Nanobody substitutions at the Pam3 gp18 domain interface

The target is the cyanophage baseplate Pam3 plug gp18 domain-containing protein from Xylella fastidiosa.

Target sequence: MRQIPVDSSPYQTQSFQMAGDALRLILRWNPVPCCWSMDLYTATLDQPVAQGVPLVVGVPLLWRRPVDYFFWLTDESGLEMDPMRQQDLGERCLLFVGLKRDVRP

Starting nanobody, numbered sequentially rather than by an antibody scheme: EVQLVESGGGLVQAGGSLRLSCAASGFTFSDNFMGWYRQAPGKQRVVVASISRYGSTDYANSVKGRFTISRDNAKNTVYLQMNSLKPEDTAVYYCARYHLEGGRMRLSWGQGTQVTVSS

Predicted complex (target, then binder):
Amino acid sequence: MRQIPVDSSPYQTQSFQMAGDALRLILRWNPVPCCWSMDLYTATLDQPVAQGVPLVVGVPLLWRRPVDYFFWLTDESGLEMDPMRQQDLGERCLLFVGLKRDVRP
Amino acid sequence: EVQLVESGGGLVQAGGSLRLSCAASGFTFSDNFMGWYRQAPGKQRVVVASISRYGSTDYANSVKGRFTISRDNAKNTVYLQMNSLKPEDTAVYYCARYHLEGGRMRLSWGQGTQVTVSS
């Protein structure tokens, strides 16, 4: 399980390797619906893997996509509240990426 | 009840070594993905190292080559061997358990152990 260094900047990008893939992650604050979303691309060919995925707490994101990894958002308060304010990402809500095989029941 | 009890923290001079231990109870330890977090004063909690139930490891770049995570399933214990310690490693270190339960990812951790690295 790897932590992605995020903060509350309303637009931010990260590049990393996961499961043999070079990935580019984009995080956006959406002020009208008051939610965070992510887009994921291959970094070498800029091909979309997923677009407009809402950041929700606790649910393994991309779990049903045909990739070997998933994303996971925590709520460090323990209340399992989604990040409904821009400042919620980076302190209260932390983002992780991991391999599906490592957490499969 | 799930318990994670960290030990082995303390004061050490830069360049020194410490070995942290985490005793786990209340779950099937051998089936669980484990890790170590740390939180320095005024900073967010970050993952330092993780180990899968199969023994696969991952490390934060800031500790790669200096820290080694390991597990002993017979003793229900996860370890963090910390070598070549630096003042920036000063933090409270937490043992963590990750698991999927009812379609949700869950995180449990203990009370932490203080590591202080003096220059």

All structures and outcomes here are computed predictions, untested by experiment.

Judge the Arg53→Ile and Leu100→Val mutant: does predicted binding drop? Yes, it drops, so the starting nanobody remains the working design. Arg53 in CDR2 hydrogen-bonds to the backbone of target Arg104, and Leu100 in CDR3 rests against target Pro60 and Trp63. Isoleucine's side chain cannot hydrogen-bond and valine has less reach, so either could be responsible, but the mutant cannot be placed reliably on the target.

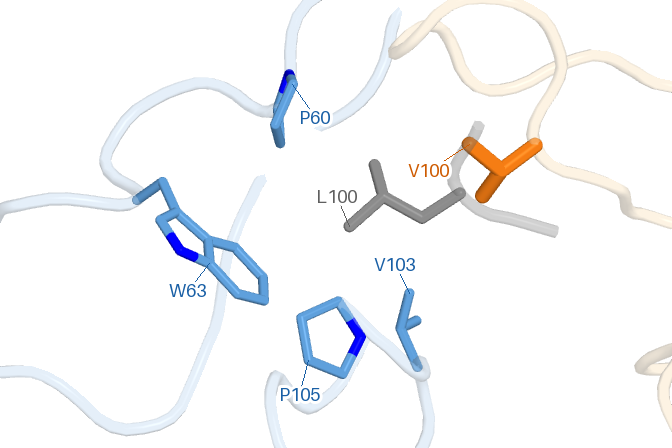
Leu100→Val near target Pro60 and Trp63, with the old side chain gray, the new one orange and target residues blue. Each close-up shows one of several predicted models, with close polar atoms joined by dashes; the text goes by what most predictions agree on, which may be fewer bonds.

What is the predicted binding outcome of Tyr54→Trp with Arg106→His? No meaningful shift, and neither is kept. In CDR2, Tyr54 only grazes target Arg101, and tryptophan stays similarly peripheral. In CDR3, Arg106 gives up a salt bridge to target Glu80 for histidine's faint contact with target Trp72, suggesting that this bridge is dispensable.

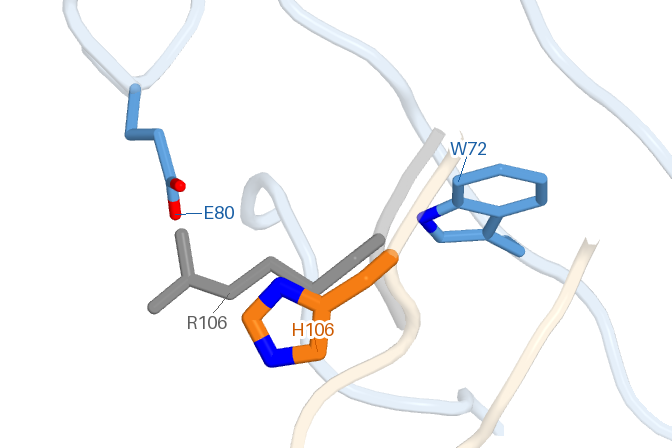
Arg106→His beside target Trp72 and Glu80.

If we make Ser50→Lys, do we lose predicted affinity? Yes, it falls sharply. Ser50 in CDR2 hydrogen-bonds to the backbone of target Met1. No dependable binding arrangement emerges with lysine, whose long, charged side chain probably cannot fit where the small hydroxyl sits. Serine stays.

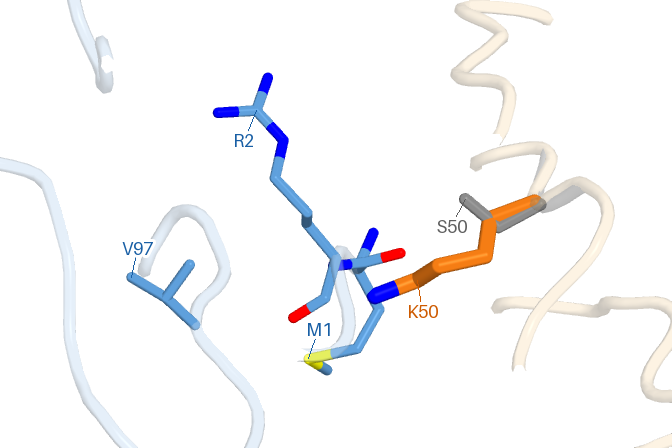
Ser50→Lys overlaid on the working design's pose, near target Met1, Arg2 and Val97.

Is Ser52→His with Arg106→Tyr expected to increase affinity? No; a decrease is expected, and both are discarded. Ser52 in CDR2 lies against target Asp102, while binder Arg106 pairs with target Glu80. The new contacts are uncertain. Crowding at position 52 is plausible, though the tyrosine may also contribute.

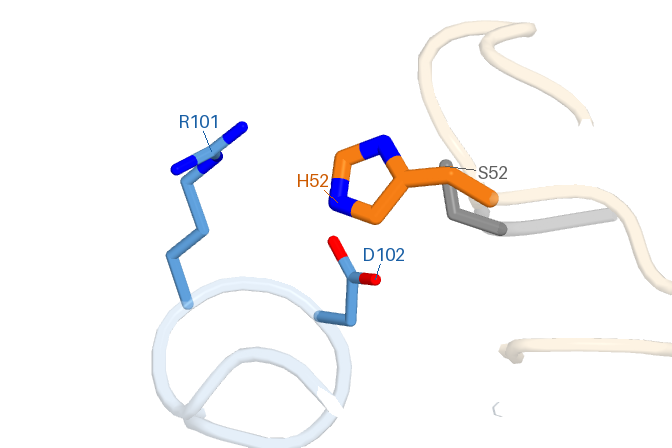
Ser52→His beside target Arg101 and Asp102.

Judge the Tyr98→Phe and Leu100→Phe mutant: does modelled binding drop? No, it climbs, and this becomes the working design. Without its hydroxyl, CDR3 residue 98 keeps target Met1 and Trp72 and adds target Phe96. Binder Phe100 retains target Pro60 but loses Trp63. In the framework, Gln44 gains a hydrogen bond to the backbone of target Gly90, while Val47 loses its packing against target Gln3. A less polar ring may suit the hydrophobic surroundings of position 98, but neither substitution is tested alone.

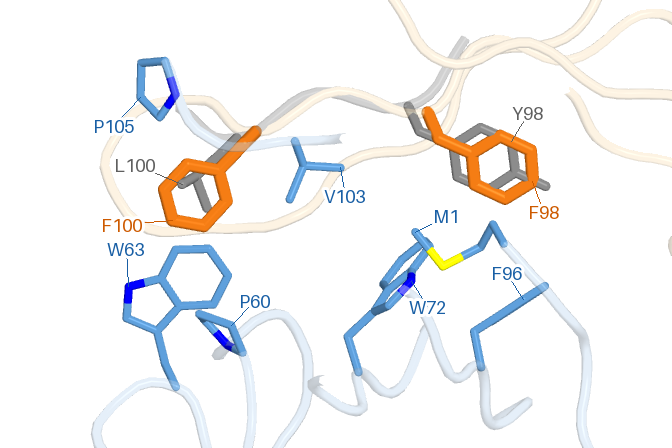
Tyr98→Phe and Leu100→Phe among target Met1, Pro60, Trp63, Trp72 and Phe96.

What is the computed binding outcome of Phe100→Asp with Arg104→Glu? A large reduction, with no trustworthy pose, so neither is adopted. Binder Phe100 covers target Pro60. The binder's Arg104, in CDR3, hydrogen-bonds to the backbone of target Val57, lies along Gly58 and forms a salt bridge with Glu80. The substitutions probably put one negative charge against a nonpolar patch and another beside an acid.

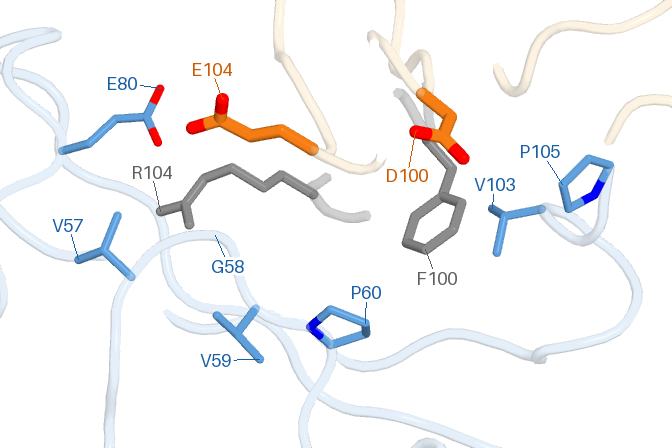
Phe100→Asp and Arg104→Glu overlaid on the working design's pose, near target Val57, Gly58, Pro60 and Glu80.

If we make Phe100→Met and Leu107→His, do we lose predicted affinity? No, we gain it, and both enter the working design. Where Phe100 meets only target Pro60, flexible methionine also reaches target Trp63, Val103 and Pro105. In CDR3, Leu107 by now only skims target Trp72 and Glu76, whereas histidine sits against Trp72 and Thr74 and hydrogen-bonds to Glu76. Either closer fit could explain the gain. Elsewhere, binder Asp31 forms a salt bridge with target Arg104, although binder Arg53 brings a like charge against that residue and binder Phe98 loses target Phe96.

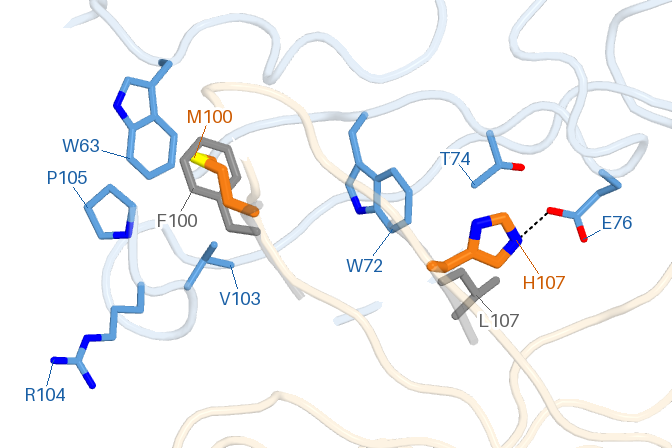
Phe100→Met and Leu107→His among target Trp63, Trp72, Thr74, Glu76, Val103 and Pro105.

Is Phe33→Asn expected to increase affinity? Yes, an increase is expected, and the working design takes it up. This CDR1 position trades a ring against target Met1 for a hydrogen bond to the backbone of target Asp102. Binder Arg53 and Asp58 also gain hydrogen bonds to the target backbone, at Asp102 and Met1 respectively. The smaller, polar amide may let neighbouring CDR2 settle more favorably.

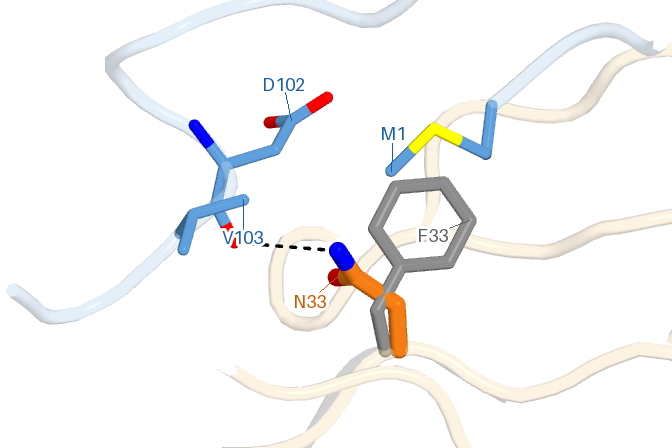
Phe33→Asn beside target Met1, Asp102 and Val103.

Judge the Tyr54→Arg and Asp58→Lys mutant: does predicted binding drop? Yes, steeply, and both are set aside. Residue 54 remains marginal, near target Arg101. In CDR2, lysine still touches target Met1 but loses Asp58's hydrogen bond to that backbone and its salt bridge with target Arg2. This charge reversal is the likelier cause, although both substitutions put positive charge near target arginines.

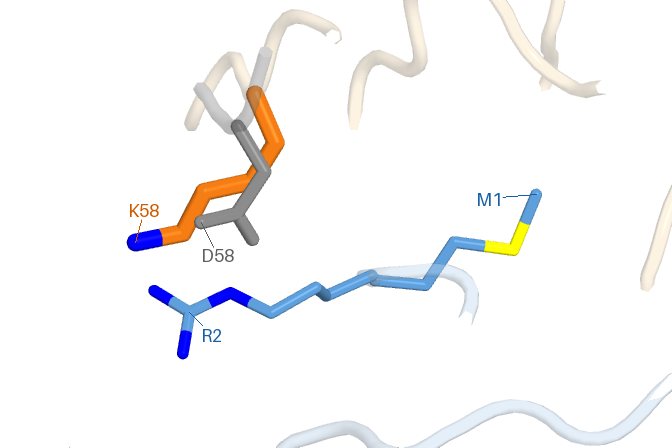
Asp58→Lys beside target Met1 and Arg2.

What is the modelled binding outcome of Asn33→Tyr with Ser52→His? A large reduction, so the working design stands. Tyrosine contacts target Met1 and Asp102, moving residue 33's hydrogen bond from the Asp102 backbone to that of Met1. Histidine keeps serine's contact with target Asp102 and bonds to the backbone of target Arg101. However, binder Val47 loses its backbone hydrogen bond to target Gln3 and its contact with Phe96, and binder Asp31 loses its salt bridge. The added bulk may make local contacts while displacing the wider interface.

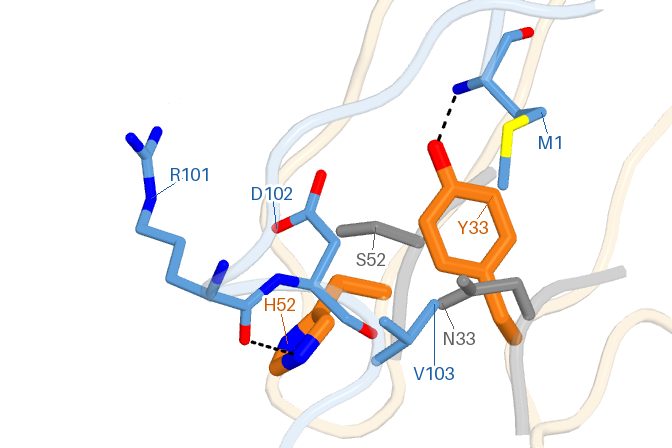
Asn33→Tyr and Ser52→His near target Met1, Arg101, Asp102 and Val103.

If we make Ser56→Ala and Gly103→Ile, do we lose computed affinity? Yes, it falls, and neither is retained. Residue 56 in CDR2 brushes target Asp102 either way, while residue 103 in CDR3 extends its light contact from target Pro60 to Gly58 and Val59. Binder Arg53 loses its hydrogen bond to target Asp102, and binder Asp31 its salt bridge. The local contacts explain little; perhaps the loop needs glycine's flexibility.

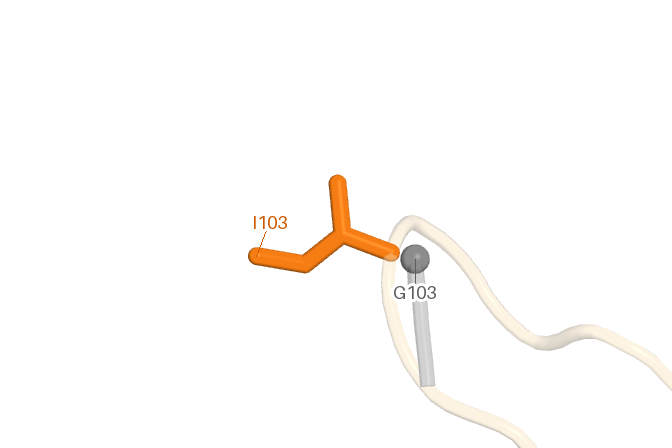
Gly103→Ile, with no target residue near enough to be drawn.

Is Arg106→Ala with His107→Pro expected to increase affinity? No; a large decrease is expected, and both are rejected. Binder Arg106 pairs with target Glu80, while binder His107 contacts target Thr74 and hydrogen-bonds to Glu76. The mutant's placement is unresolved, but neither new side chain can make those polar interactions, and proline may also distort CDR3.

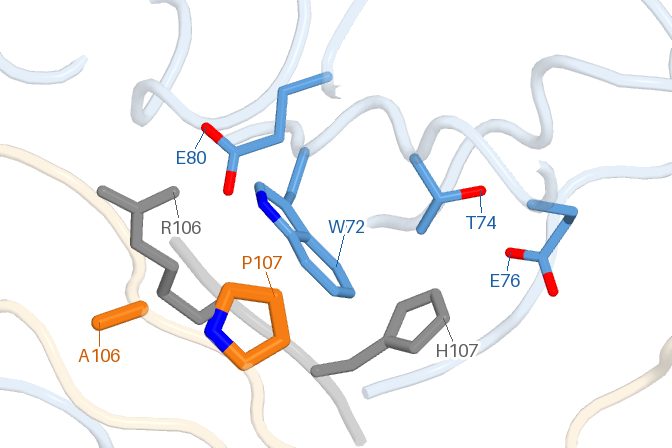
Arg106→Ala and His107→Pro near target Trp72, Thr74, Glu76 and Glu80.

Judge the Ser52→Phe and Arg106→Ile mutant: does predicted binding drop? Yes, heavily, with no credible pose, so neither carries forward. Isoleucine cannot form the salt bridge to target Glu80, and phenylalanine puts a large ring where serine meets target Asp102. Along with the histidine mutants, this suggests limited room at position 52, though a second substitution accompanies each case.

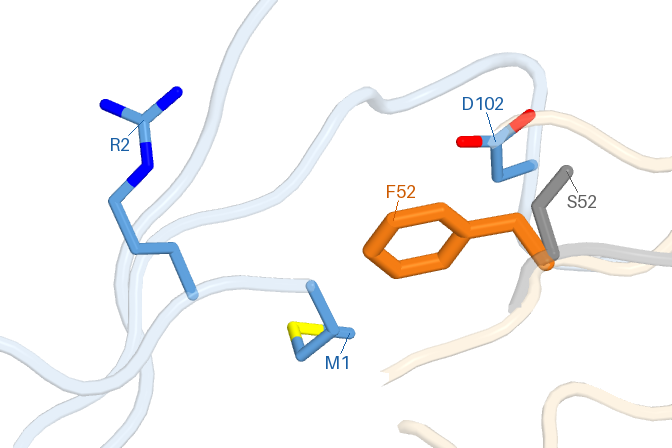
Ser52→Phe overlaid on the working design's pose, near target Met1, Arg2 and Asp102.

What is the expected binding outcome of Ser56→Lys with Arg106→Asn? A reduction, leaving the working design unchanged. Residue 56 goes from grazing target Asp102 to leaning on target Leu99, while residue 106 loses target Glu80 and finds no steady partner. Binder Asp31's salt bridge also goes. Lysine may be unwelcome near target Arg101, but the two effects cannot be separated.

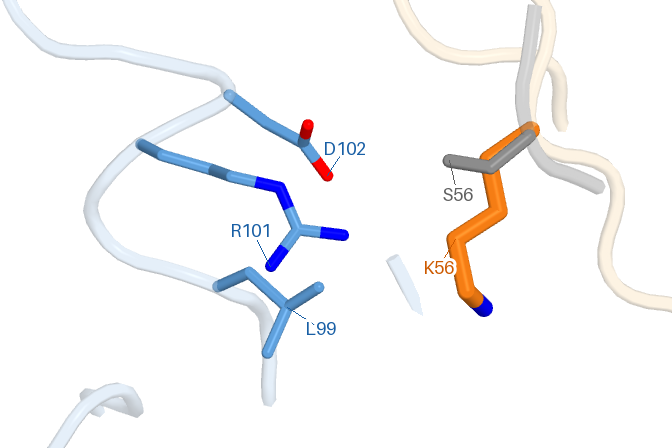
Ser56→Lys beside target Leu99, Arg101 and Asp102.

If we make Ser56→Asn, do we lose predicted affinity? No, it holds about level, and serine stays. Both small polar side chains make only glancing contact with target Asp102, so there seems little to gain or lose.

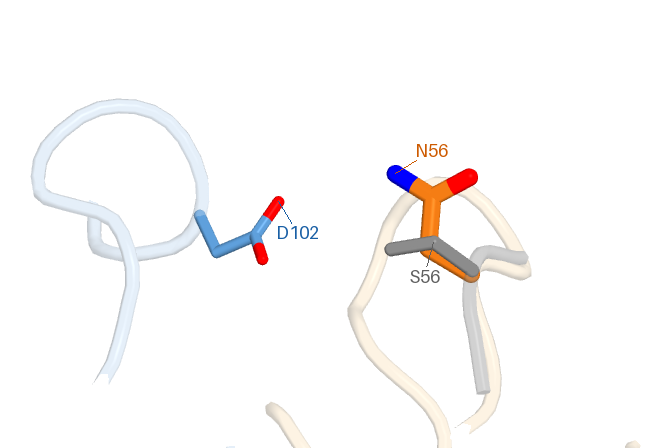
Ser56→Asn beside target Asp102.

Is His99→Tyr expected to increase affinity? No; no real change is expected, and histidine remains. Neither side chain at this CDR3 position steadily touches the target. Elsewhere, binder Arg53 and Tyr54 gain contacts with target Arg101, while binder Asp31 loses its salt bridge and binder Met100 loses target Pro105. These shifts may be minor or may cancel.

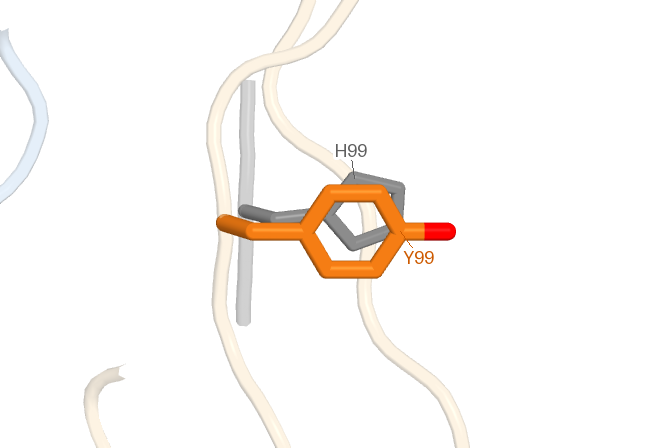
His99→Tyr, with no target residue within drawing range.

Judge the Ser50→Asn and Arg104→Leu mutant: does modelled binding drop? Yes, greatly, and both are discarded. Binder Ser50 nestles against target Met1 and bonds to its backbone, where even asparagine may be too large. Leucine cannot reproduce binder Arg104's polar links to target Val57 and Glu80. The new contacts cannot be assigned reliably, and either substitution could account for the loss.

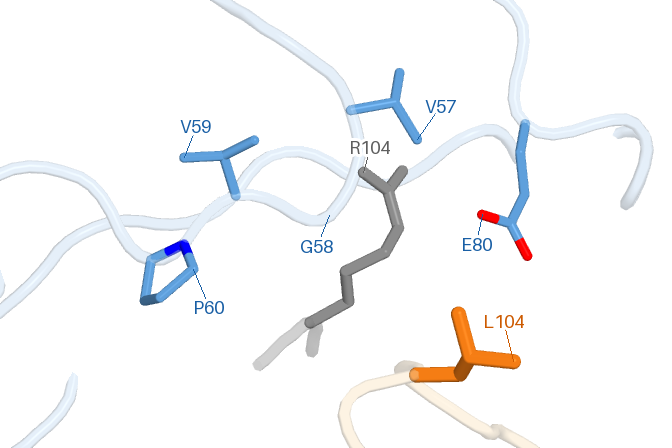
Arg104→Leu overlaid on the working design's pose, near target Val57, Gly58 and Glu80.

What is the predicted binding outcome of Arg106→His alone? No meaningful shift, so arginine stays. Histidine loses the salt bridge to target Glu80 and makes no lasting contact, and the bridge from binder Asp31 to target Arg104 disappears too. Neither appears essential. This casts suspicion on the partner substitutions in the weaker position 106 mutants, without showing that every replacement here is harmless.

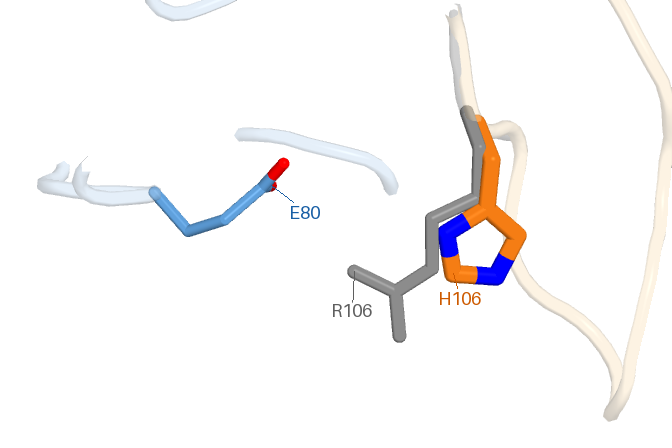
Arg106→His beside target Glu80.

If we make Ser56→Gln, do we lose modelled affinity? No, it is essentially unchanged, and the substitution is not adopted. A slight touch on target Asp102 becomes a slight touch on target Arg101, consistent with a position on the rim of the interface.

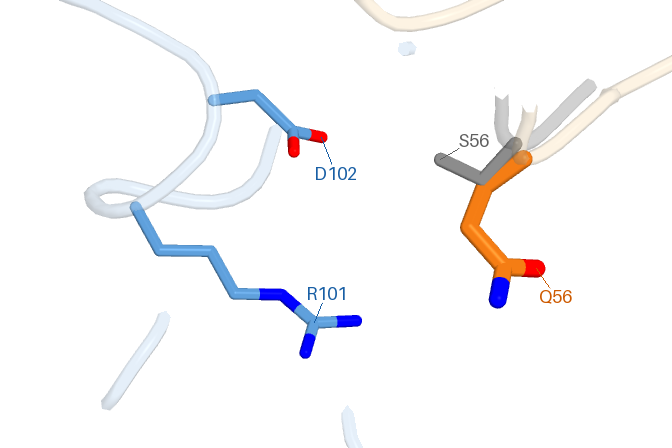
Ser56→Gln beside target Arg101 and Asp102.

The best design overall carries Phe33→Asn, Tyr98→Phe, Leu100→Met and Leu107→His. It is predicted to bind far better than the starting nanobody, with moderate confidence in the modelled interface.

Final sequence: EVQLVESGGGLVQAGGSLRLSCAASGFTFSDNNMGWYRQAPGKQRVVVASISRYGSTDYANSVKGRFTISRDNAKNTVYLQMNSLKPEDTAVYYCARFHMEGGRMRHSWGQGTQVTVSS

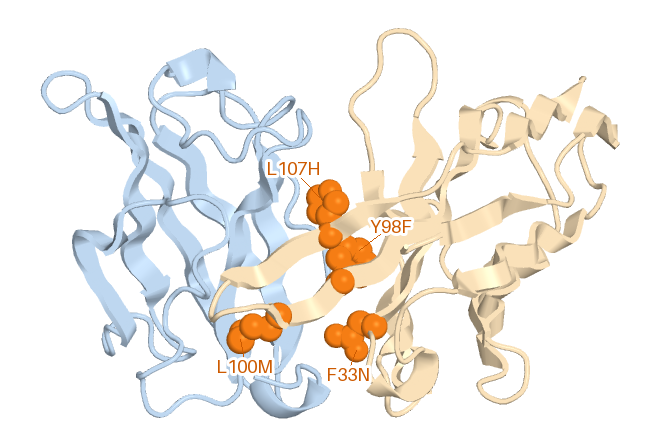
The final complex, with the target pale blue, the binder pale orange and side chains that differ from the start as orange spheres.

For this target, the predictions favor a CDR3 that combines nonpolar packing with well-placed polar groups. Flexible Met100 fits against target Pro60, Trp63, Val103 and Pro105, His107 bonds to target Glu76, and Phe98 supplies a nonpolar ring, although each arrives in a paired substitution. Binder Arg104 links target Val57 and Glu80. Binder Met105, never varied, lies against target Phe70, Trp72 and Val103.

Around target Met1 and Asp102, the predictions favor small polar binder residues, namely Asn33, Ser50 and Ser52, with acidic Asp58 facing target Arg2. Framework Gln44, Arg45 and Val47, also unvaried, add hydrogen bonds to target Gln3, Val6 and Gly90. Binder positions 54, 56, 99 and 106 tolerate some substitutions without predicted benefit.

The predictions disfavor lysine at binder position 50. On the less certain evidence of paired substitutions, they also argue against large rings at 52, positive charge at 58, acid at 100, replacing Gly103 or Arg104, and proline at 107.